# Reshaping an antibody Fv against a fungal lectin domain

The target was a ricin B lectin domain-containing protein from Scleroderma citrinum Foug A, and the binder was an antibody Fv of 225 residues. Nobody measured binding here; every structure and outcome came from a prediction model.

Target sequence: MSNTSDLRDGPYFIWSEGHTPLNLCGSPPEQPVVAFNDGGRGFNVRKINGPPNTYLLSEGHTSFIQDVTGNVVLDAKPNTQPQLWVITPHGEDKYTVVKEGTILAWTDPGGPAGCERELHLTELNPIRPEVLFEFRPIFE

Starting design: VH: DVQLQESGPGLVKPSQSLSLTCTVTGYSITSGDEWNWIRQFPGNELEWMGYIDYDGDTAYNPSLKSRISITRDTSKNQFFLQLNPVTTEDTATYYCARLDRYRDILDYWGQGTLVTVSA VL: DIKMTQSPSLMSASPGEKVTMTCSASSSSILVYWYQQKPRSSPKPWIYLISNLASGVPARFSGSGSGTSYSLTISSMEAEDAATYYCQQFYGDLRTFGAGTKLEIK

This is the structural model for those sequences.
């Protein structure tokens, strides 16, 4: 059993365990991250050296995936300090994504794909399908 | 192998326009990344001037926004800097550089070209 | 008004000495980067996102910091490390460089 993430720096499509790609709805500067079954969105994944399995998640270098009041959003507000995410493998190319310094994990609520299926944060344990995600690289 | 090279006149008179070309080989400027101009003053201070990205969108340093234009010619794999008008304070070594979109580092730089603004 | 302040502007170290230079940012951010520049050469990426070593950078280099205060450290100085080091911060699309720390070998 390995707790070490093997995600290389670069862009990824991210998929909910239910085989639904993640995308954005709404408009800047806060766009909910949603499970949307038509066209995934690439997110840039960059490892922070030092702490284990810790990553910065962004779109470009101006917008960051953030916890805003318990919801997972792409946050493009000026002067936002980026939050960090602990991304841990759980076998079969599945990962949990936990807000650094907490036990709160990305959670797909399920239901019909679309803008109303917003990712939010719940306690990681027990490990269950709604907290598992696939990272599919988009390399040059 | 990605390479960038600056070219253009080394001497420009005050109130005129500075025009520089960056020629890129080994990577298409439409394939990705941001294509930047950065200058280094005689005291070695670095200043980011602006970029044109792979889609052709631009961003500029606010301190230069009224004077700067960055454009490209994708058929020649080149991008350009125009700074107008210039003063003697624009004397610097001008670099073009690629910002790698994976790590947001300026990973490839040209050799730099000295531009002197003098009467 | 985004500014990065590097300290010291000039320093010397003997081979084997531990070297630390600092960079203060006017805005808190983890988007802090370091570049090395040798005479007659363009800058090279050195450290990205505070503490990640760029390709080819020796393991004796490290980066650290948080908030508005960041450091580059060389655990044991070597002659090839003599160079000017620039810190850099992103603020949206704006990139702001520090004035540089020139490191000389004694």
């Amino acid at each position: 059993m390995s707790n070490t993430s093997d995600l290389r720096d670069g862009p990824y499509f991210i998929w909910s365990e239910g085989h639904t790609p993640l995308n954005l709805c709404g408009s800047p500067p806060e766009q909910p991250v949603v499970a949307f079954n038509d066209g995934g969105r690439g997110f840039n994944v960059r490892k922070i050296n030092g702490p284990p399995n810790t990553y910065l998640l962004s779109e470009g270098h101006t917008s960051f995936i953030q916890d805003v009041t318990g919801n997972v959003v792409l946050d493009a507000k000026p002067n936002t300090q980026p939050q960090l995410w602990v991304i841990t493998p759980h076998g079969e190319d599945k990962y949990t994504v936990v807000k650094e310094g907490t036990i709160l994990a990305w959670t797909d609520p399920g239901g019909p794909a679309g803008c109303e299926r917003e990712l939010h944060l719940t306690e990681l344990n027990p490990i269950r399908p709604e907290v598992l995600f696939e990272f599919r690289p988009i390399f040059e | 192998d990605v390479q960038l090279q600056e070219s253009g006149p080394g001497l420009v008179k005050p109130s005129q326009s500075l025009s520089l070309t960056c020629t890129v080989t080994g990577y298409s400027i439409t394939s990705g990344d941001e294509w930047n101009w950065i200058r280094q003053f005689p005291g070695n201070e670095l200043e980011w001037m602006g970029y044109i990205d792979y889609d052709g969108d631009t961003a500029y340093n606010p301190s230069l926004k009224s004077r700067i234009s960055i454009t490209r010619d994708t058929s020649k794999n080149q991008f350009f800097l125009q700074l107008n008008p210039v003063t003697t304070e624009d004397t610097a070594t001008y670099y073009c550089a690629r910002l790698d979109r994976y790590r947001d580092i300026l990973d490839y730089w040209g050799q730099g070209t000295l531009v002197t603004v003098s009467a | 008004d985004i500014k990065m302040t590097q300290s010291p502007s000039l320093m010397s170290a003997s081979p084997g000495e531990k070297v630390t230079m600092t960079c203060s940012a006017s805005s808190s951010s983890i988007l802090v980067y370091w570049y090395q520049q040798k005479p007659r050469s363009s800058p090279k990426p050195w450290i990205y996102l505070i503490s990640n070593l760029a390709s080819g950078v020796p393991a004796r280099f490290s980066g650290s910091g948080s908030g508005t205060s960041y450091s580059l450290t060389i655990s044991s100085m070597e002659a090839e490390d003599a160079a000017t080091y620039y810190c850099q911060q992103f603020y949206g699309d704006l990139r702001t460089f520090g004035a540089g720390t020139k490191l000389e070998i004694k």

Residues are numbered sequentially along each chain, and those labelled heavy or light belong to the binder.

At the start, light CDR-L2 lay against a target strand, with light Leu49 resting on target Arg46, Ile48 and Leu56, and light Ser51 and Asn52 hydrogen bonding to nearby backbone. From CDR-H3, heavy Tyr102 covered target Gly10 and Pro11, while heavy Asp104 formed a salt bridge with target Arg46. Residues from both chains, including heavy Glu34 and light Phe90, gathered around target His61, and light Tyr91 reached target Asn79 in another loop.

1. The light Y33R and Y91W swaps sharply decreased predicted affinity. Light Tyr33 had hydrogen bonded to target Arg46, and light Tyr91 to target Asn79, but the variant could not be placed reliably. One arginine facing another may have caused repulsion, though the bulky tryptophan could also have been responsible.

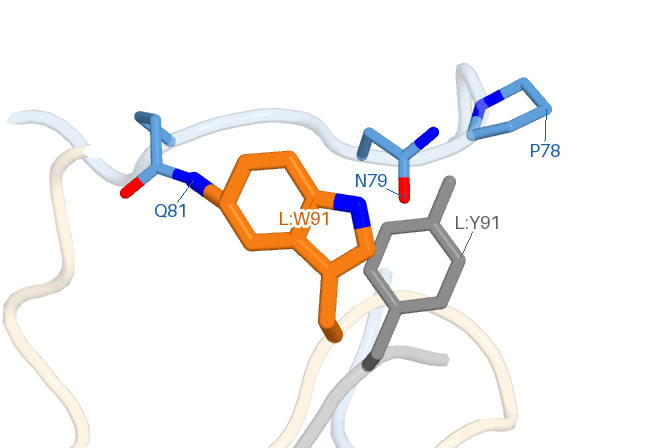
Light Y91W near target Pro78, Asn79 and Gln81, with the old side chain gray, the new one orange and target residues blue. These views use one predicted model apiece and draw its polar contacts as dashes; the discussion ignores those that don't recur across predictions.

2. Heavy R101H with light L49A yielded a binder predicted to grip far less firmly than the starting design. Heavy Arg101 had bonded through its backbone to target Asn44, and light Leu49 had covered a largely nonpolar patch. No dependable pose emerged. Alanine was perhaps too small for that patch, but the two effects could not be separated.

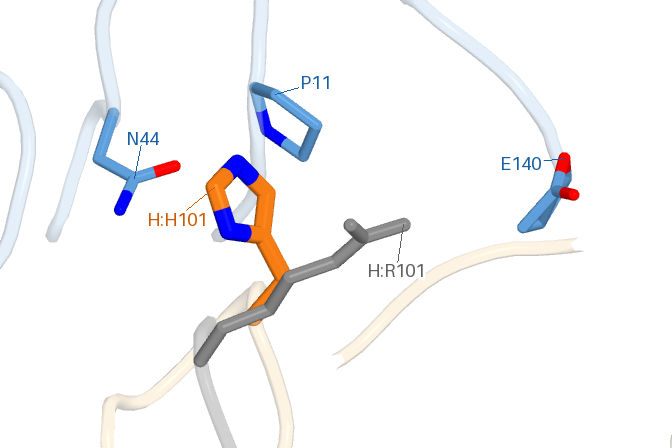
Heavy R101H beside target Pro11, Asn44 and Glu140.

3. The model said light L49Y weakened the interface. Leucine's fit against target Arg46, Ile48 and Leu56 gave way to an uncertain placement, suggesting that a large ring with a polar tip suited this surface poorly.

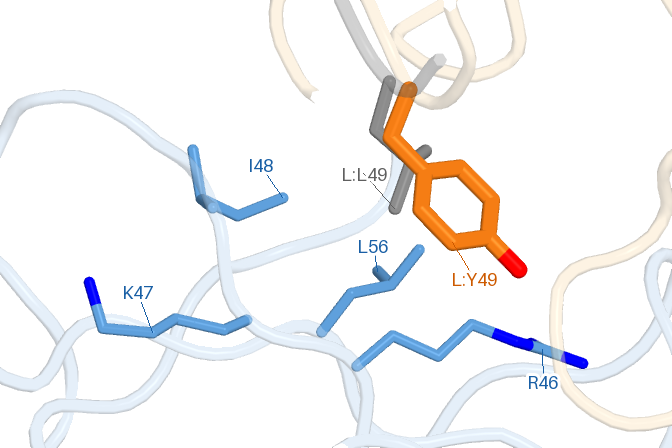
Light L49Y with target Arg46, Lys47, Ile48 and Leu56.

4. Given light I50M, the model expected improved binding, and this became the current lead. Neither side chain kept steady contact with the target. Elsewhere, hydrogen bonds from light Tyr33 to target Arg46 and from light Arg95 to target His61 disappeared, so the contacts did not explain the gain.

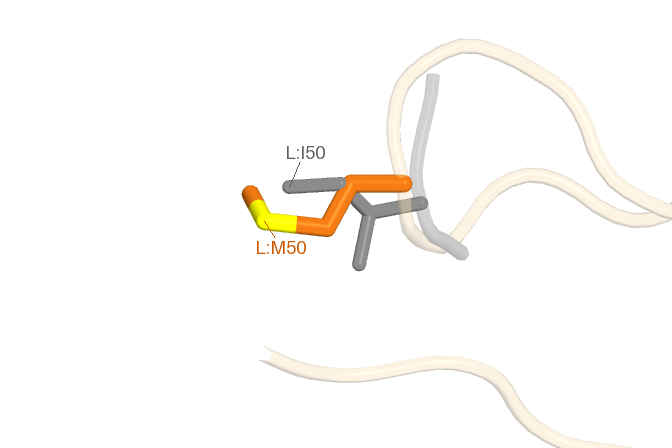
Light I50M, with no target residue near enough to draw.

5. Heavy R101D and light S29Y hardly altered predicted affinity, and neither was kept. Heavy position 101 only grazed target Asn44 with either charge. Light Tyr29 leaned on target Asn79 where serine had had no steady partner, and heavy Asp104 gained a hydrogen bond to target His61. The added contacts brought no clear net benefit.

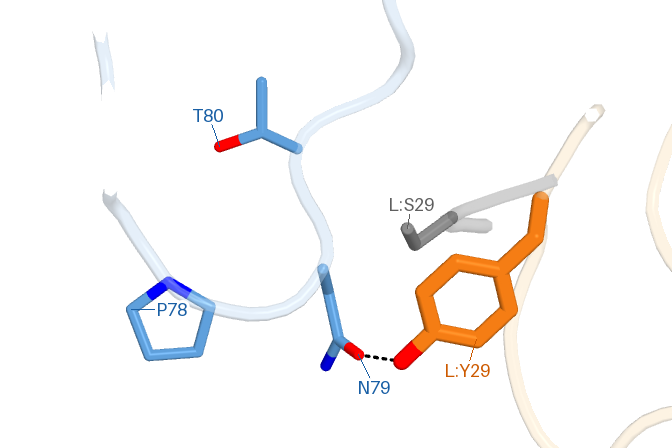
Light S29Y near target Pro78, Asn79 and Thr80.

6. Light Y91N gave a far looser modelled grip than the current lead. The tyrosine had rested on target Pro78 and Asn79, and with asparagine the model found no convincing arrangement. Losing the ring's broad surface may have been costly in this version of the binder.

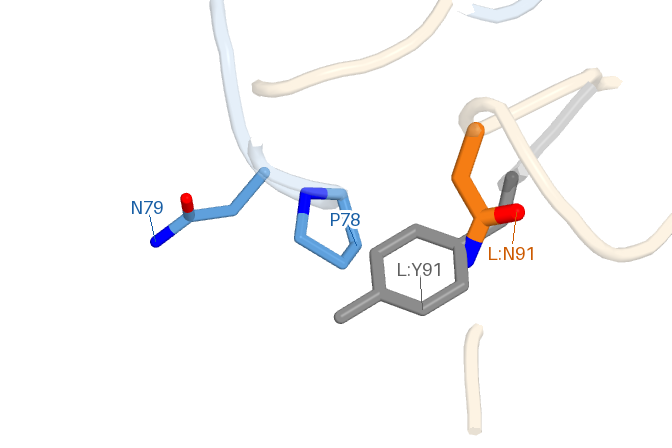
Light Y91N, overlaid on the earlier design's pose, near target Pro78 and Asn79.

7. According to the model, light S28D weakened the interface. Serine and aspartate both merely brushed target Gln81, leaving no obvious cause in the contacts. The added charge might have disturbed CDR-L1 itself.

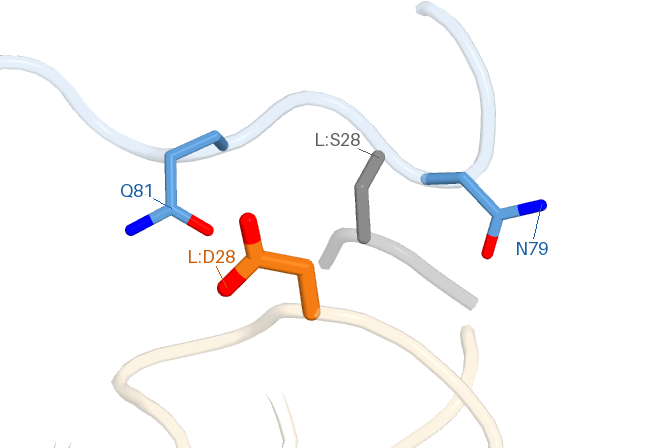
Light S28D beside target Asn79 and Gln81.

8. With light F90Y, binding was expected to be greatly diminished. Phenylalanine had pressed against target His61, whereas the tyrosine variant had no trustworthy placement. The only addition was a hydroxyl, which may have lacked room or a hydrogen bonding partner.

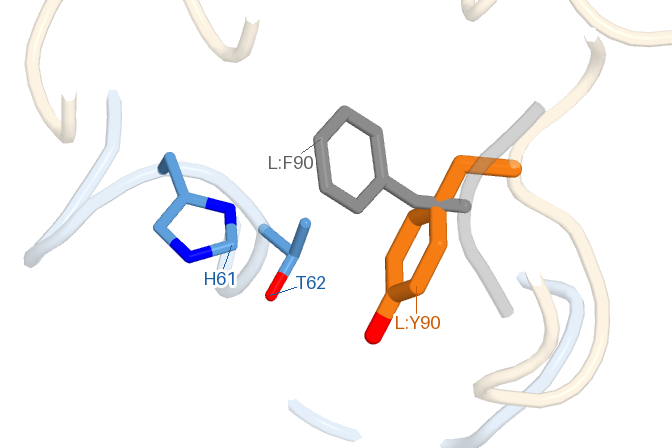
Light F90Y with target His61 and Thr62.

9. The light F90L swap increased predicted affinity and joined I50M in the current lead. Leucine sat against target His61 as phenylalanine had, so an aromatic ring was unnecessary. Taken with the previous step, this suggested a tight site better served by a smaller nonpolar side chain.

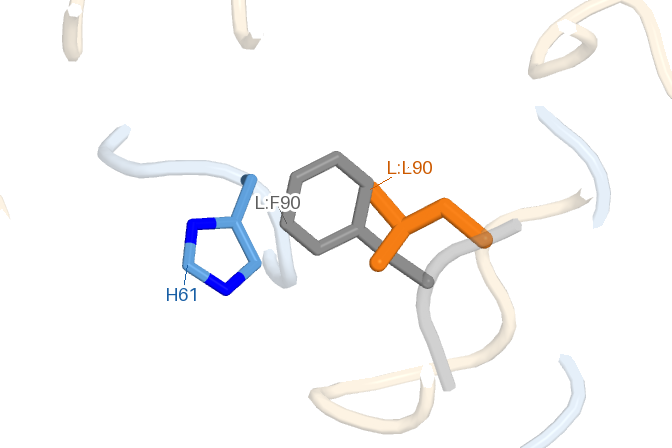
Light F90L next to target His61.

10. Light L31H with light Y48G produced a binder computed to hold on far less firmly. Light Leu31 had nestled against target Phe64 and Pro82, while light Tyr48, in the framework, skimmed target Asp9. The new pose was unreliable. Histidine may have been too polar for those hydrophobic partners, or glycine may have removed support for CDR-L2.

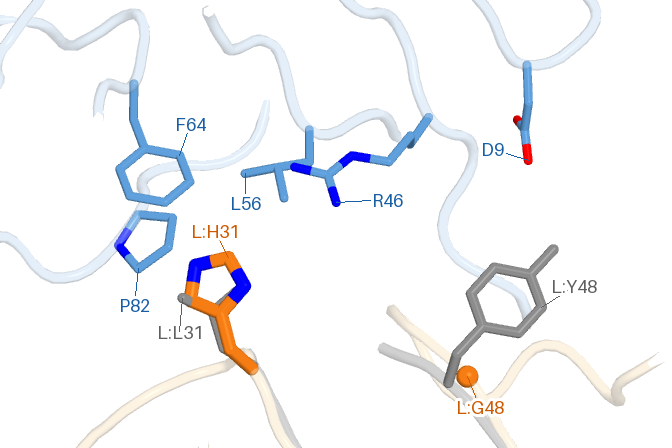
Light L31H and Y48G, overlaid on the earlier pose, with target Asp9, Arg46, Leu56, Phe64 and Pro82.

11. The model indicated that heavy Y51S and D104Y greatly weakened the interface. Heavy Tyr51 had only brushed target His61, while heavy Asp104 lay against it; afterwards, no pose was credible. Replacing a small acid near target Arg46 with a bulky neutral ring was a plausible cause, though neither swap was tested alone.

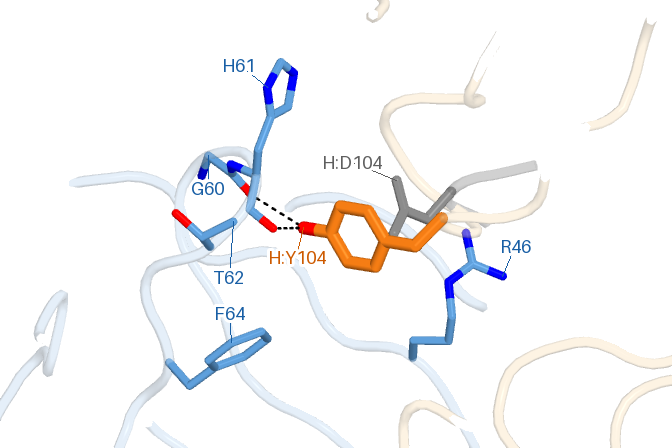
Heavy D104Y among target Arg46, Gly60, His61, Thr62 and Phe64.

12. Given heavy Y102V, expected binding was essentially unaltered, and the current lead kept its tyrosine. Packing shifted from target Gly10 and Pro11 to Asp9 and Gly10. The hydrogen bond to target Asn44 survived, which made sense because it came from the binder's backbone.

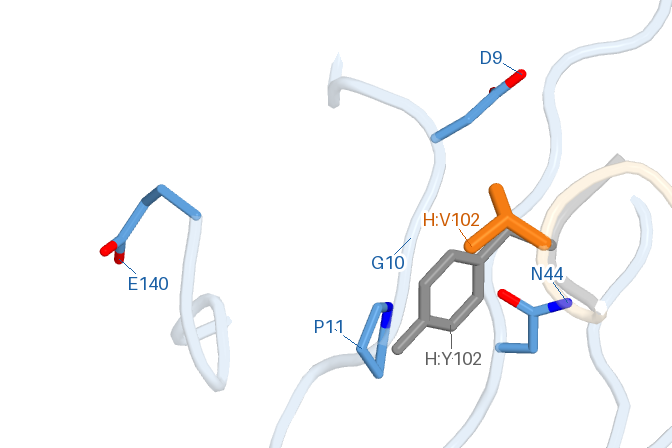
Heavy Y102V with target Asp9, Gly10, Pro11, Asn44 and Glu140.

13. Heavy Y102K steeply decreased predicted affinity. Tyrosine's packing and backbone bond gave way to a complex the model could not settle. Since valine had been tolerated, lysine's charge or flexibility seemed a likelier problem than loss of the ring.

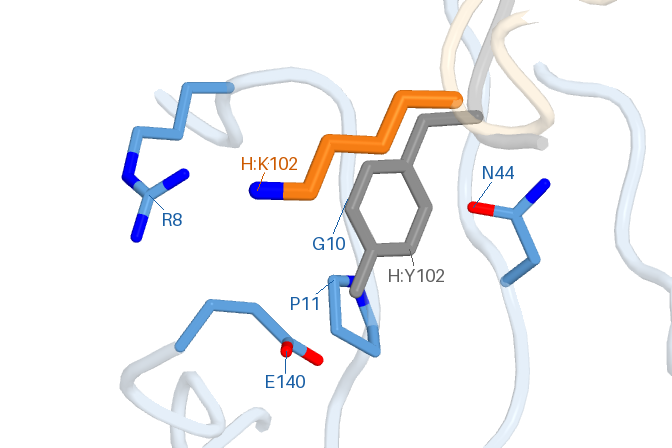
Heavy Y102K, overlaid on the earlier pose, near target Arg8, Gly10, Pro11, Asn44 and Glu140.

14. Light S29L yielded a looser predicted grip than the current lead. Serine had made glancing contact with target Gln81 and Pro82, and leucine only grazed Gln81. The larger hydrophobic side chain apparently found nothing useful to cover here.

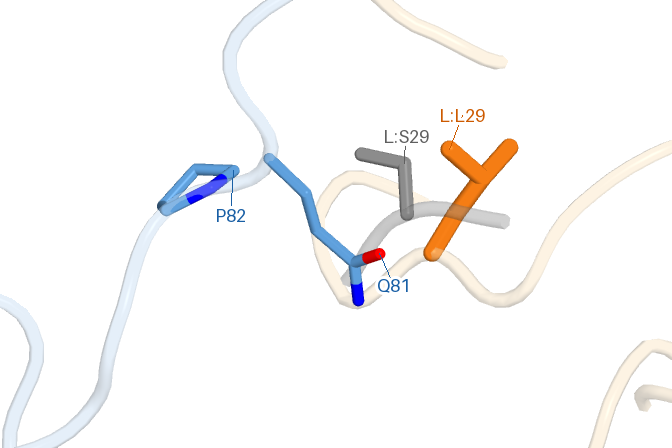
Light S29L beside target Gln81 and Pro82.

15. The model said light S29L and Y91N together greatly strengthened the interface, and both entered the current lead. Light Leu29 now hydrogen bonded through its backbone to target Gln81, and light Asn91 replaced tyrosine's packing against target Asn79 with a hydrogen bond. Light Ile30 gained contact with target Asn79, and the backbone of light Gly92 bonded to target His61. Meanwhile, light Leu31 left target Pro82 and light Asp93 lost its bond to target His61. Each swap had hurt alone, so CDR-L1 and CDR-L3 may have adjusted jointly, although Y91N's solo test had preceded F90L.

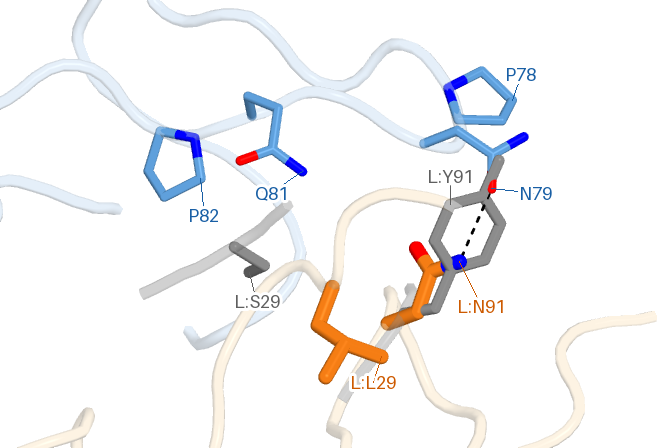
Light Y91N and S29L with target Pro78, Asn79, Gln81 and Pro82.

16. With heavy R101E, the model expected much the same binding, and the swap was dropped. Either side chain scarcely reached target Asn44. Heavy Asp104 traded packing for a hydrogen bond at target His61, which lost its packing with heavy Glu34 and its bond to light Gly92. Light Ile30 picked up target Thr62 and Phe64, so gains and losses perhaps cancelled.

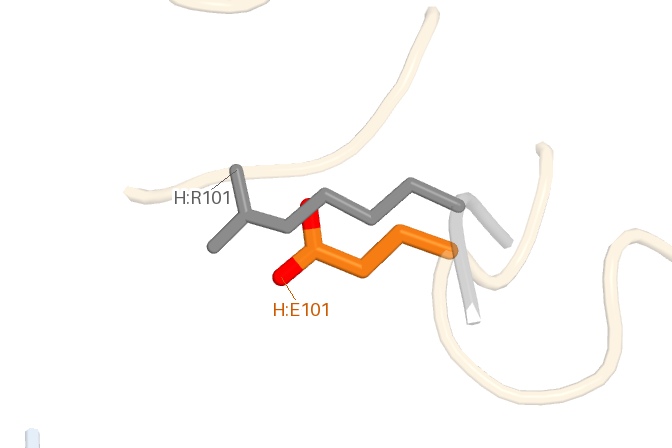
Heavy R101E, with no target residue close enough to show.

17. Heavy L99K and light L49N sharply decreased predicted affinity. Heavy Leu99 had been at the fringe of target His61, and light Leu49 had rested on target Arg46 and Ile48. The variant's position was uncertain. Both swaps replaced a hydrophobic side chain with a polar one, and either could have been to blame.

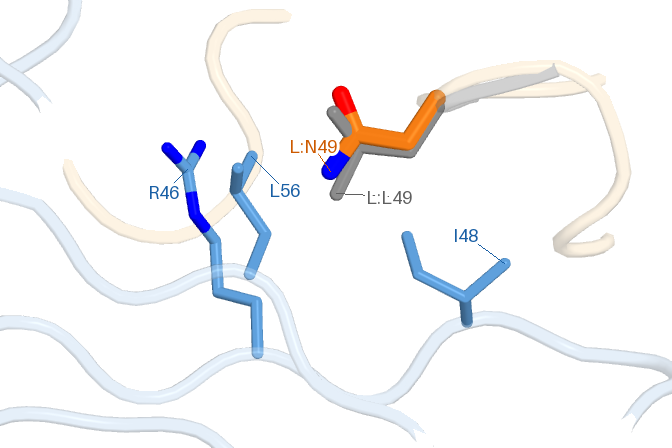
Light L49N, overlaid on the earlier pose, near target Arg46, Ile48 and Leu56.

The best design overall came from step 15 and carried light S29L, I50M, F90L and Y91N, with the heavy chain unchanged. Its interface was modelled with confidence, and it was predicted to bind far better than the start.

Final design: VH: DVQLQESGPGLVKPSQSLSLTCTVTGYSITSGDEWNWIRQFPGNELEWMGYIDYDGDTAYNPSLKSRISITRDTSKNQFFLQLNPVTTEDTATYYCARLDRYRDILDYWGQGTLVTVSA VL: DIKMTQSPSLMSASPGEKVTMTCSASSSLILVYWYQQKPRSSPKPWIYLMSNLASGVPARFSGSGSGTSYSLTISSMEAEDAATYYCQQLNGDLRTFGAGTKLEIK

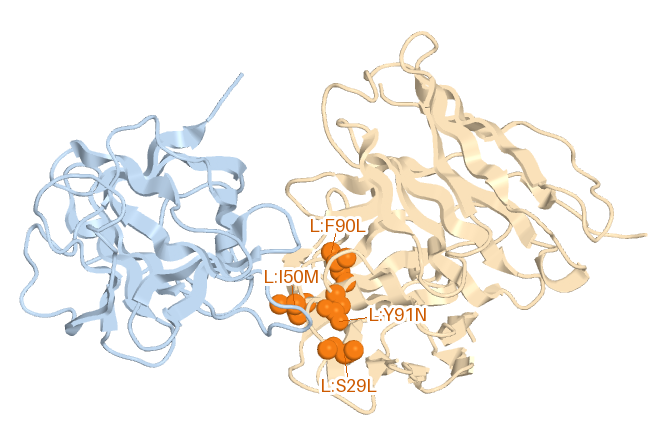
The final complex, with the target pale blue, the binder pale orange and side chains that differ from the start as orange spheres.

For this target, the predictions favored surrounding its His61 with acidic heavy Glu34 and Asp104, the backbone of light Gly92 and a compact, nonpolar light Leu90. Along the target's Asn44 to Asn49 stretch, they favored heavy Asp104's salt bridge, leucine at light 49, and backbone-mediated bonds involving light Ser51, light Asn52 and heavy 102, where tyrosine or valine served. Light Leu31 covered target Phe64. At the target's Asn79 to Gln81 loop, light Leu29 and Asn91 were favored as a pair, assisted by light Ile30. Light Met50 helped without steady contact, and heavy 101 tolerated a reversed charge.

The predictions argued against tyrosine at light 49 or 90, lysine at heavy 102, aspartate at light 28, and taking either light S29L or Y91N without the other.